Scientist: The target is ribosome-binding factor A from Mycoplasmatota: MPSIQHKRKEAAYLRAVSNIVLEEITNANVSLPTVTDAKLSNDGSHLNVYVTFSKNKEKSLEALIGTEGFVRSRLATIKVQRIVPAVHFKIDESADKGQRINNILEEIKNERKS

The starting minibinder is: SERDLQIAIAILQIAAHSPDPELQALAREFFERDPENPALRDLLPLYQRRAEKHPSPVPEELRAFLRDFIAAIDPDKDPERKANLERILAAAEQ

Folding the sequences together gives this model.
């Protein structure tokens, strides 16, 4: 089982990454991401950040992945642990089913009607 | 559950757009009743702060998702949840 300290680190990183994404990443082609979870590897060297988007999932994820280095540099300014984890953005698969439904509805709206 | 996660995410995203005090209070009330998503509950103030700094209309796709979600709620089993979400939708459509 992950320790209480490990869970506290994950909670701190979840809040920090969410703040960075909401406040500091302003790419006009990215729909607003929702950070849903953060999982820190056992050795603390990797942080998997799970996200979802209301639309344009593929384009938005691609743009967000391009910011992983910037996000890591921002995480280096907070004291959570000795090492700064590498950041990896991933689609939250549970939330993705809801996003797929919304994307399907958007595609229907965009089709020409006869 | 998956449905509980989906609606909680939608409420966070709605709260990130509208600084309306009634909507913001309703979003807090939603998370107070949600035992399944404490991490998202802890993030709500960040999304509310974004709405204060960058107010914008709530996107149609979020409103449509919420509308469909509400329609699927069994009123005999979850009348308070249904009523709370209806009020959120009404505030989001202003």
């Amino acid at each position: 089982m992950p320790s209480i300290q490990h869970k506290r680190k994950e909670a701190a990183y979840l809040r920090a990454v969410s703040n960075i994404v909401l406040e500091e990443i302003t790419n006009a082609n990215v729909s607003l991401p929702t950070v849903t979870d953060a999982k820190l590897s056992n050795d603390g060297s990797h942080l998997n950040v799970y996200v979802t988007f209301s639309k344009n999932k593929e384009k938005s994820l691609e743009a967000l992945i391009g910011t992983e280095g910037f996000v890591r540099s921002r995480l280096a300014t907070i004291k959570v642990q000795r090492i700064v984890p590498a950041v990896h953005f991933k689609i939250d698969e549970s939330a993705d089913k809801g996003q797929r439904i919304n994307n399907i509805l958007e595609e229907i709206k965009n089709e020409r009607k006869s | 559950s998956e449905r509980d996660l989906q609606i909680a995410i939608a409420i966070l995203q709605i709260a990130a757009h509208s600084p309306d005090p009634e909507l913001q209070a309703l979003a807090r009330e939603f998370f107070e009743r949600d035992p399944e998503n404490p991490a998202l509950r802890d993030l709500l103030p960040l999304y509310q702060r974004r709405a204060e700094k960058h107010p914008s209309p709530v996107p149609e796709e979020l409103r449509a998702f919420l509308r469909d979600f509400i329609a699927a709620i069994d009123p005999d089993k979850d009348p308070e949840r249904k009523a709370n979400l209806e009020r959120i939708l009404a505030a989001a459509e202003q």

Colleague: All structures and outcomes here are computed predictions rather than measurements.

Scientist: What happens with Tyr47Phe in the binder's helix 3 and Asp68Ala in helix 4?

Colleague: Predicted affinity is far lower. Binder Tyr47 lies against target Leu22 and Thr34 and hydrogen-bonds to the Val35 backbone, while binder Asp68 has no consistent contact. The variant cannot be placed reliably. Losing the hydroxyl may matter in this particular design, but neither edit is isolated.

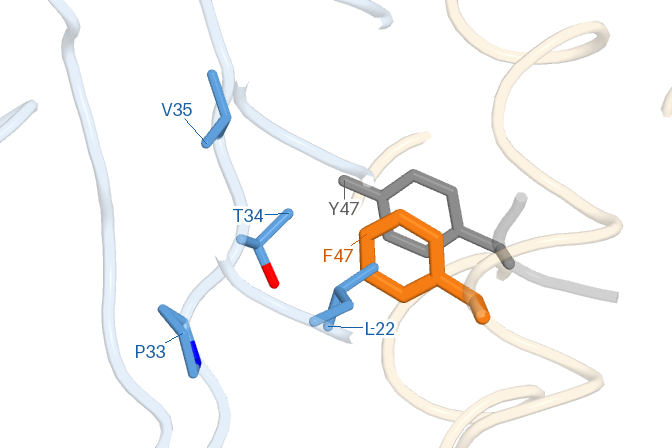
Tyr47Phe, with the old side chain gray, the new one orange, and target Leu22, Thr34 and Val35 blue. Only one of the repeated predictions is pictured each time, with dashes for its possible hydrogen bonds; only those that persist from model to model count as bonds in the text.

Scientist: And Leu5Arg, in helix 1?

Colleague: The calculation favors it, making this the best design so far. Leucine rests on target Ser94, whereas arginine hydrogen-bonds to the target's Thr36 backbone and forms a salt bridge with Asp92. A long, positive side chain seems to suit this polar, acidic patch.

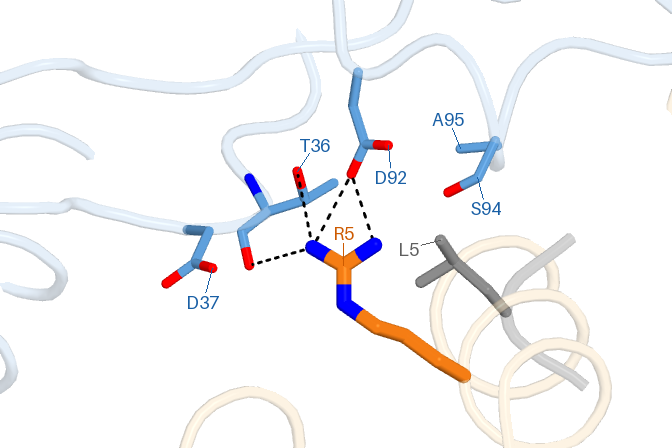
Leu5Arg beside target Thr36, Asp92 and Ser94.

Scientist: Keeping that, what about Gln6Ala in helix 1 with Tyr47Lys?

Colleague: The pair is strongly disfavored. It removes binder Gln6's hydrogen bond to the target's Ser94 backbone and the ring against target Leu22 and Thr34. No dependable binding arrangement emerges, and either loss could be responsible.

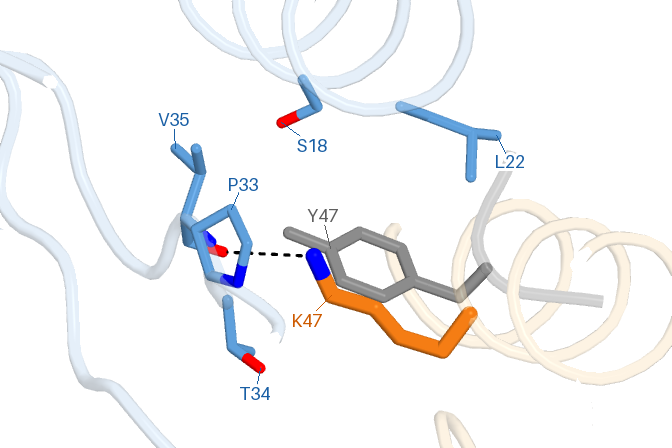
Tyr47Lys near target Leu22, Thr34 and Val35.

Scientist: Suppose helix 1 swaps charges, with Glu2Arg and Arg5Glu?

Colleague: Predicted affinity drops sharply. Binder position 2 only grazes the target either way. At position 5, glutamate gives up arginine's bonds and puts a negative charge near target Asp92, so repulsion is a plausible contributor.

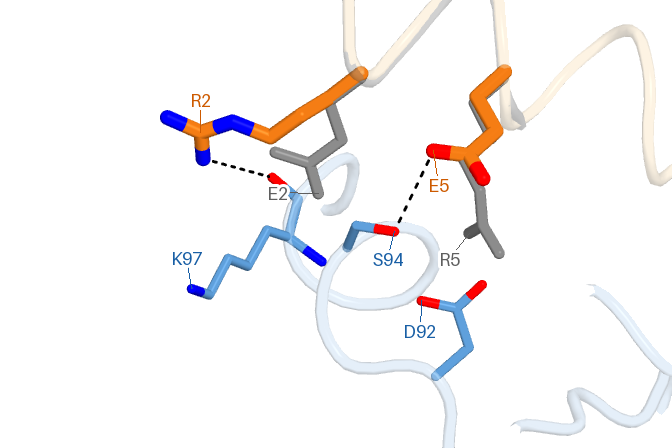
Arg5Glu and Glu2Arg with target Asp92, Ser94 and Lys97.

Scientist: How do Leu62Asp and Phe65Glu fare in helix 4?

Colleague: Predicted affinity is higher, and both carry forward. Binder Leu62 simply touches target Ser54, while aspartate hydrogen-bonds to it, perhaps a better match for a small polar residue. Binder position 65 has no stable contact before or after, though its contribution cannot be excluded.

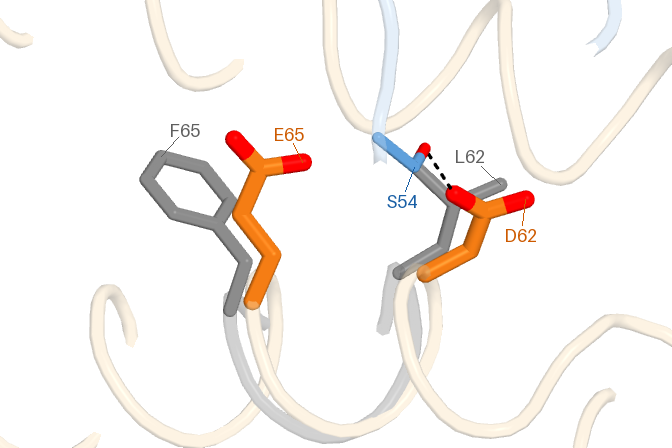
Leu62Asp and Phe65Glu with target Ser54.

Scientist: What about Glu2Phe and Arg5Asp, plus Lys53Tyr in helix 3?

Colleague: The calculation strongly disfavors them, and the binder's placement becomes uncertain. In the best design so far, binder Glu2 touches target Ser94, while binder Arg5 and Lys53 pair with target Asp92 and Glu23, respectively. Removing those salt bridges may explain the decline.

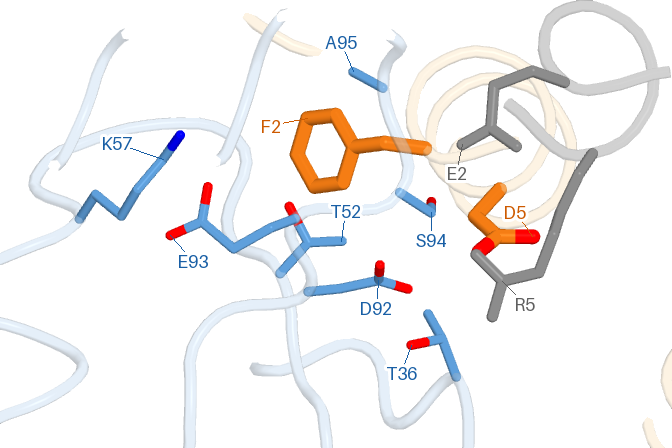
Arg5Asp and Glu2Phe with target Thr36, Asp92 and Ser94.

Scientist: And Arg5Asp with His17Phe, also in helix 1, and Tyr47His?

Colleague: Predicted affinity is much lower. Binder Phe17 rests on target Leu32, which histidine only brushed, but binder Asp5 holds none of arginine's contacts. Binder His47 keeps target Leu22 while losing Thr34 and Val35. These losses may outweigh the added packing, though no single edit can be blamed.

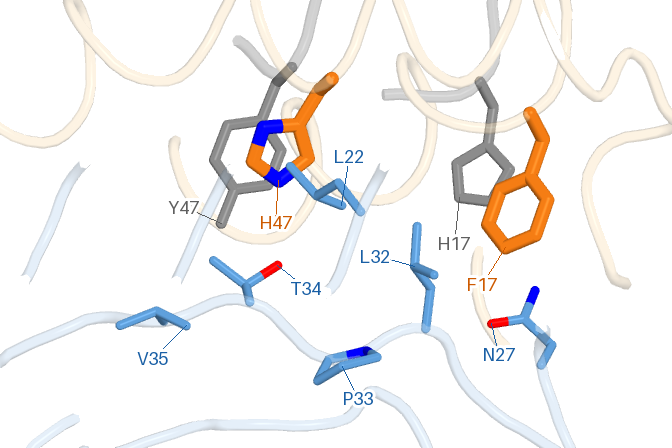
Tyr47His and His17Phe with target Leu22, Leu32, Thr34 and Val35.

Scientist: What if Glu2Phe and Tyr47His come with Phe69Leu in helix 4?

Colleague: This variant is favored and becomes the best design so far. Where glutamate touched target Ser94, binder Phe2 also reaches Arg100, Asn103 and Ile104 along a target helix. Neighboring binder Arg3 gains salt bridges to target Glu107 and Glu111. Binder His47 again keeps only target Leu22, and binder Leu69 makes just glancing contact. The broader grip plausibly compensates for losing tyrosine, but the edits share the credit.

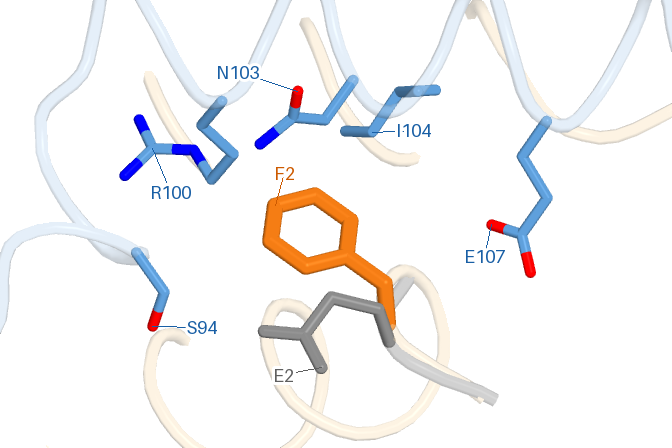
Glu2Phe with target Ser94, Arg100, Asn103 and Ile104.

Scientist: What does Gln13Leu do in helix 1?

Colleague: It lowers predicted affinity greatly. Both side chains lie against target Thr34, so the local contact explains little. Elsewhere, binder Leu43 and Leu46 lose target Arg15, suggesting a less favorable seating.

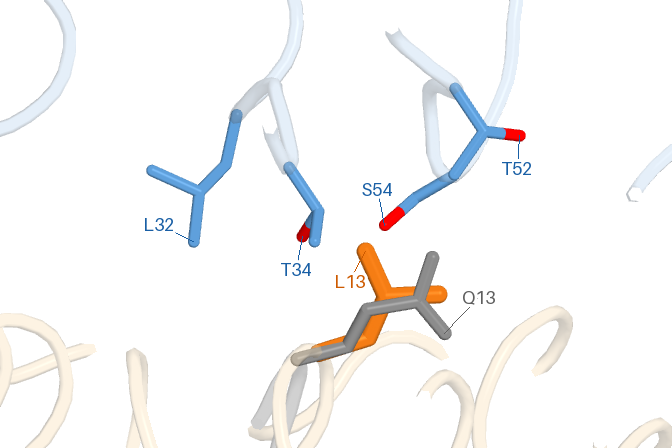
Gln13Leu near target Leu32, Thr34 and Thr52.

Scientist: How about Ala16Asp in helix 1, with Leu46Tyr and Lys53Tyr in helix 3?

Colleague: They are heavily disfavored, with no reliable complex predicted. Binder Ala16 skims target Leu32, binder Leu46 fits against target Arg15, Ser18 and Asn19, and binder Lys53 pairs with target Glu23. Charge beside a hydrophobic residue, extra bulk and a lost salt bridge could each contribute.

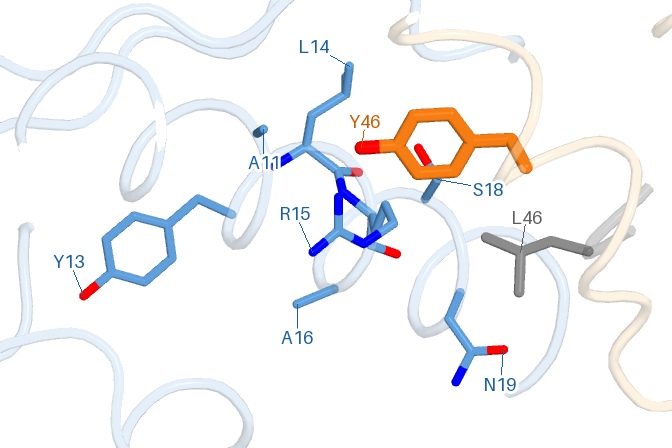
Leu46Tyr with target Arg15, Ser18 and Asn19.

Scientist: And Arg5Ser, with Ala39Ile and Leu40Thr in helix 3?

Colleague: Predicted affinity falls steeply. None of the new side chains holds a contact, so arginine's bonds disappear, along with binder Ala39's light touch on target Leu14 and binder Leu40's packing against target Thr36. The binder shifts, perhaps for lack of these anchors.

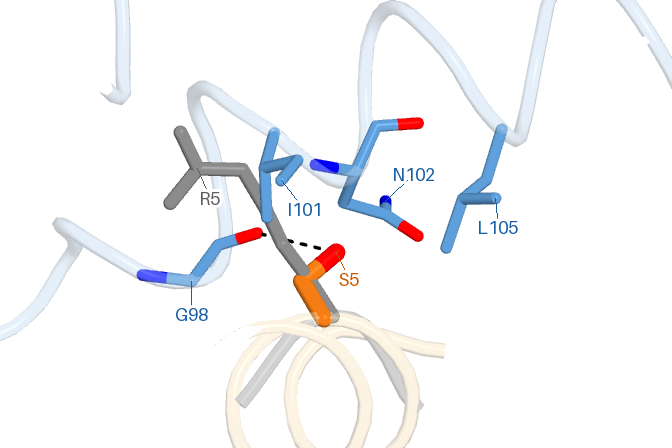
Arg5Ser with target Gly98, Ile101, Asn102 and Leu105.

Scientist: What comes of His47Phe and Glu65Asp?

Colleague: Predicted affinity is essentially unchanged, so neither is kept. Binder Phe47 retains target Leu22 and adds Thr34. Binder Glu65 by now forms a salt bridge with target Arg100, and aspartate preserves it. Conserving a ring and a negative charge appears sufficient here.

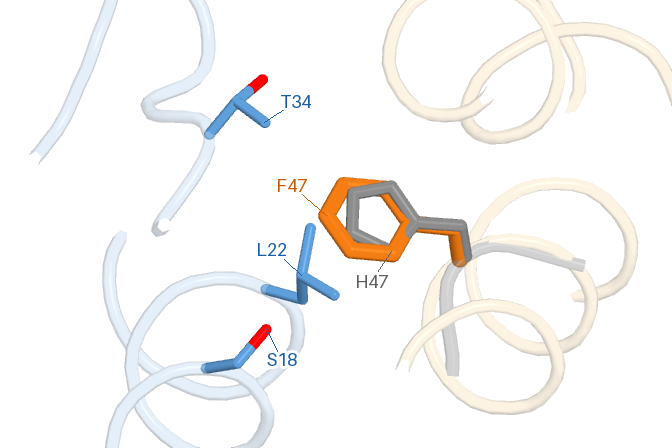
His47Phe beside target Ser18, Leu22 and Thr34.

Scientist: What about Leu43Phe in helix 3?

Colleague: The calculation disfavors it by a wide margin. Both residues contact target Leu14 and Arg15, but the binder moves, and its Phe2 and Arg3 lose contacts with target Arg100 and Glu107, respectively. The larger ring may not fit without disturbing the rest of the interface.

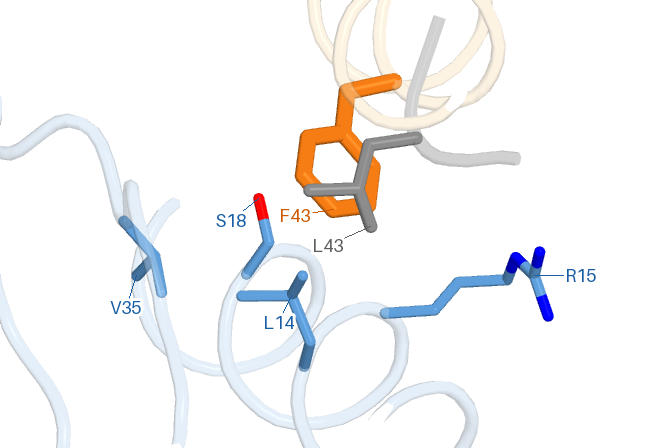
Leu43Phe near target Leu14, Arg15 and Ser18.

Scientist: And Gln6Arg?

Colleague: Predicted affinity stays about level, and the edit is not retained. Glutamine lies against target Arg100, while arginine contacts target Ala95 instead. Binder Phe2 also loses target Arg100, apparently a tolerable exchange.

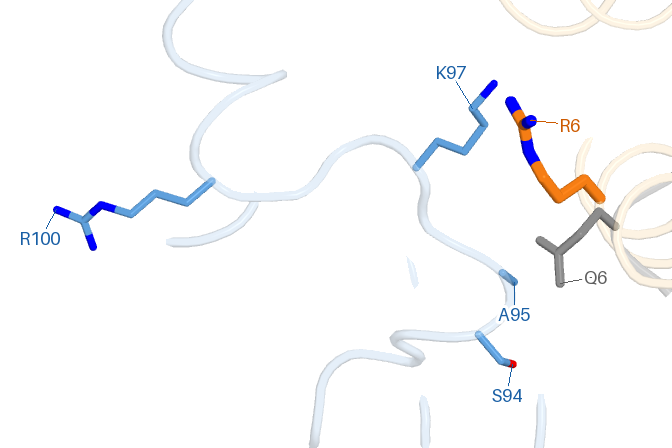
Gln6Arg with target Ala95 and Arg100.

Scientist: How do Gln13Asp, Arg50Lys in helix 3 and Lys77Ala in a loop fare?

Colleague: Predicted affinity is lower. Binder Asp13 adds a hydrogen bond to target Thr34. Binder Lys50 keeps target Leu22 and bonds to its backbone, but loses target Leu32. Binder Lys77's faint contact with target Glu111 goes, as do binder Arg3's salt bridges. The new hydrogen bonds seem not to offset those losses.

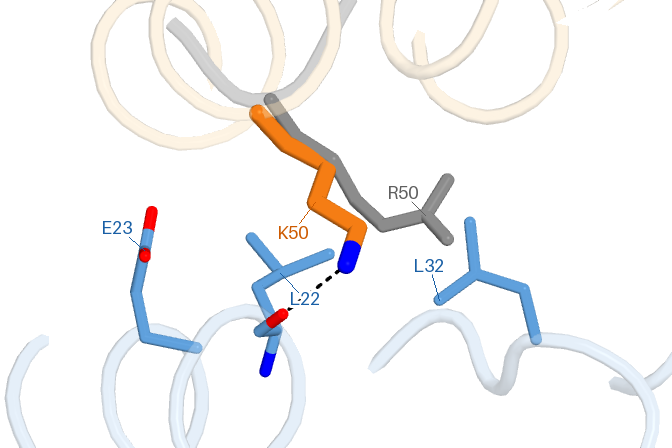
Arg50Lys beside target Leu22, Glu23 and Leu32.

Scientist: What about Arg5Val with Leu46Phe?

Colleague: That variant is strongly disfavored. Valine, short and nonpolar, cannot reproduce arginine's bonds to target Thr36, Asp92 and Ser94. Binder Phe46 keeps target Arg15 and Asn19 but loses Ser18, and binder Arg3's salt bridges vanish. Either edit could contribute.

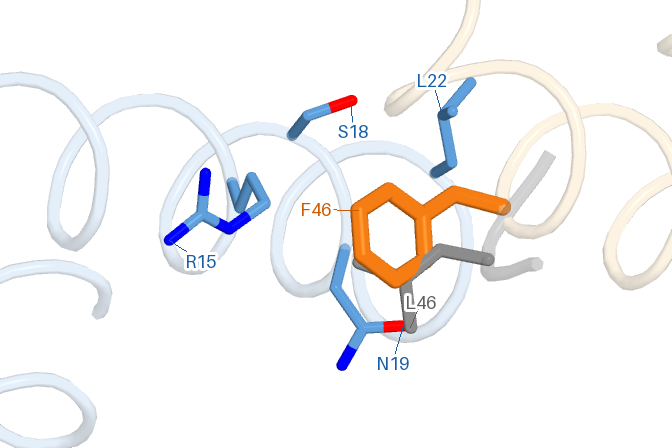
Leu46Phe with target Arg15, Ser18 and Asn19.

Scientist: And Leu43Gln?

Colleague: Predicted affinity is far lower. Glutamine trades leucine's packing against target Leu14 and Arg15 for hydrogen bonds to target Ser18 and the Val35 backbone. Those bonds may not repay the lost packing and the cost of stripping water from an amide.

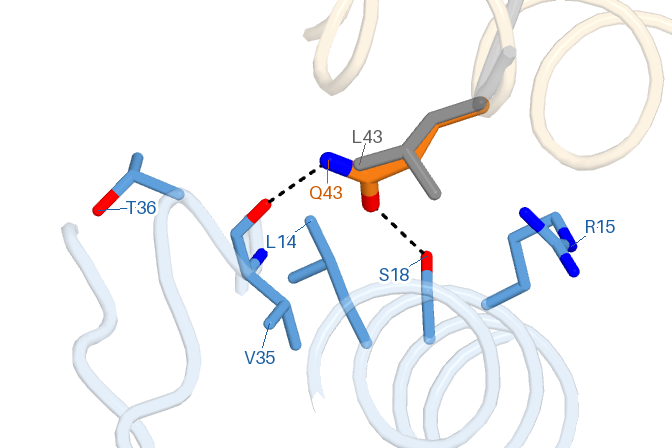
Leu43Gln among target Leu14, Arg15, Ser18 and Val35.

Scientist: Which design is best overall?

Colleague: The one carrying Glu2Phe, Leu5Arg, Tyr47His, Leu62Asp, Phe65Glu and Phe69Leu, with a confidently modelled interface and far higher predicted affinity than the start. Its sequence is: SFRDRQIAIAILQIAAHSPDPELQALAREFFERDPENPALRDLLPLHQRRAEKHPSPVPEEDRAELRDLIAAIDPDKDPERKANLERILAAAEQ

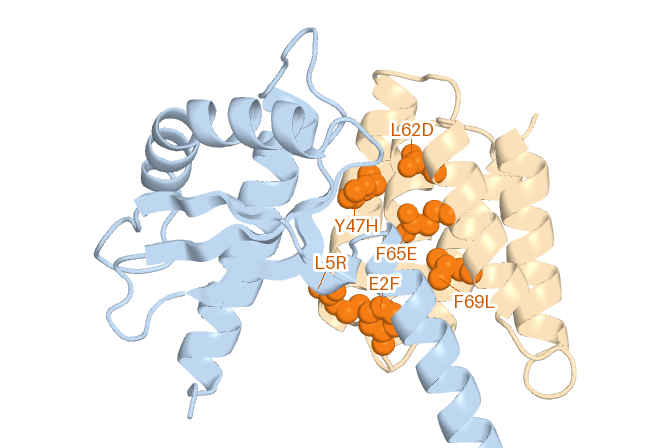
The final complex, with the target pale blue, the binder pale orange, and side chains that differ from the start as orange spheres.

Scientist: What does this target want from a binder?

Colleague: In helix 1, the predictions favor arginine at position 5, reaching target Thr36, Asp92 and Ser94. Its benefit is seen alone, and every variant replacing it is strongly disfavored. They also favor a design with binder Phe2 against target Ile104, binder Arg3 facing target Glu107 and Glu111, and binder Gln13 on target Thr34.

In helix 3, the favored pattern is leucines at 40, 43 and 46, a ring at 47 and arginine at 50 against target Leu22, and lysine at 53 opposite target Glu23. In helix 4, it is acidic residues at 62 and 65, facing target Ser54 and Arg100. Most of these preferences come from combined edits and are less certain.

The predictions argue against acidic or short side chains at binder position 5, leucine at 13, and a bulky ring or polar amide at 43, even when new hydrogen bonds appear.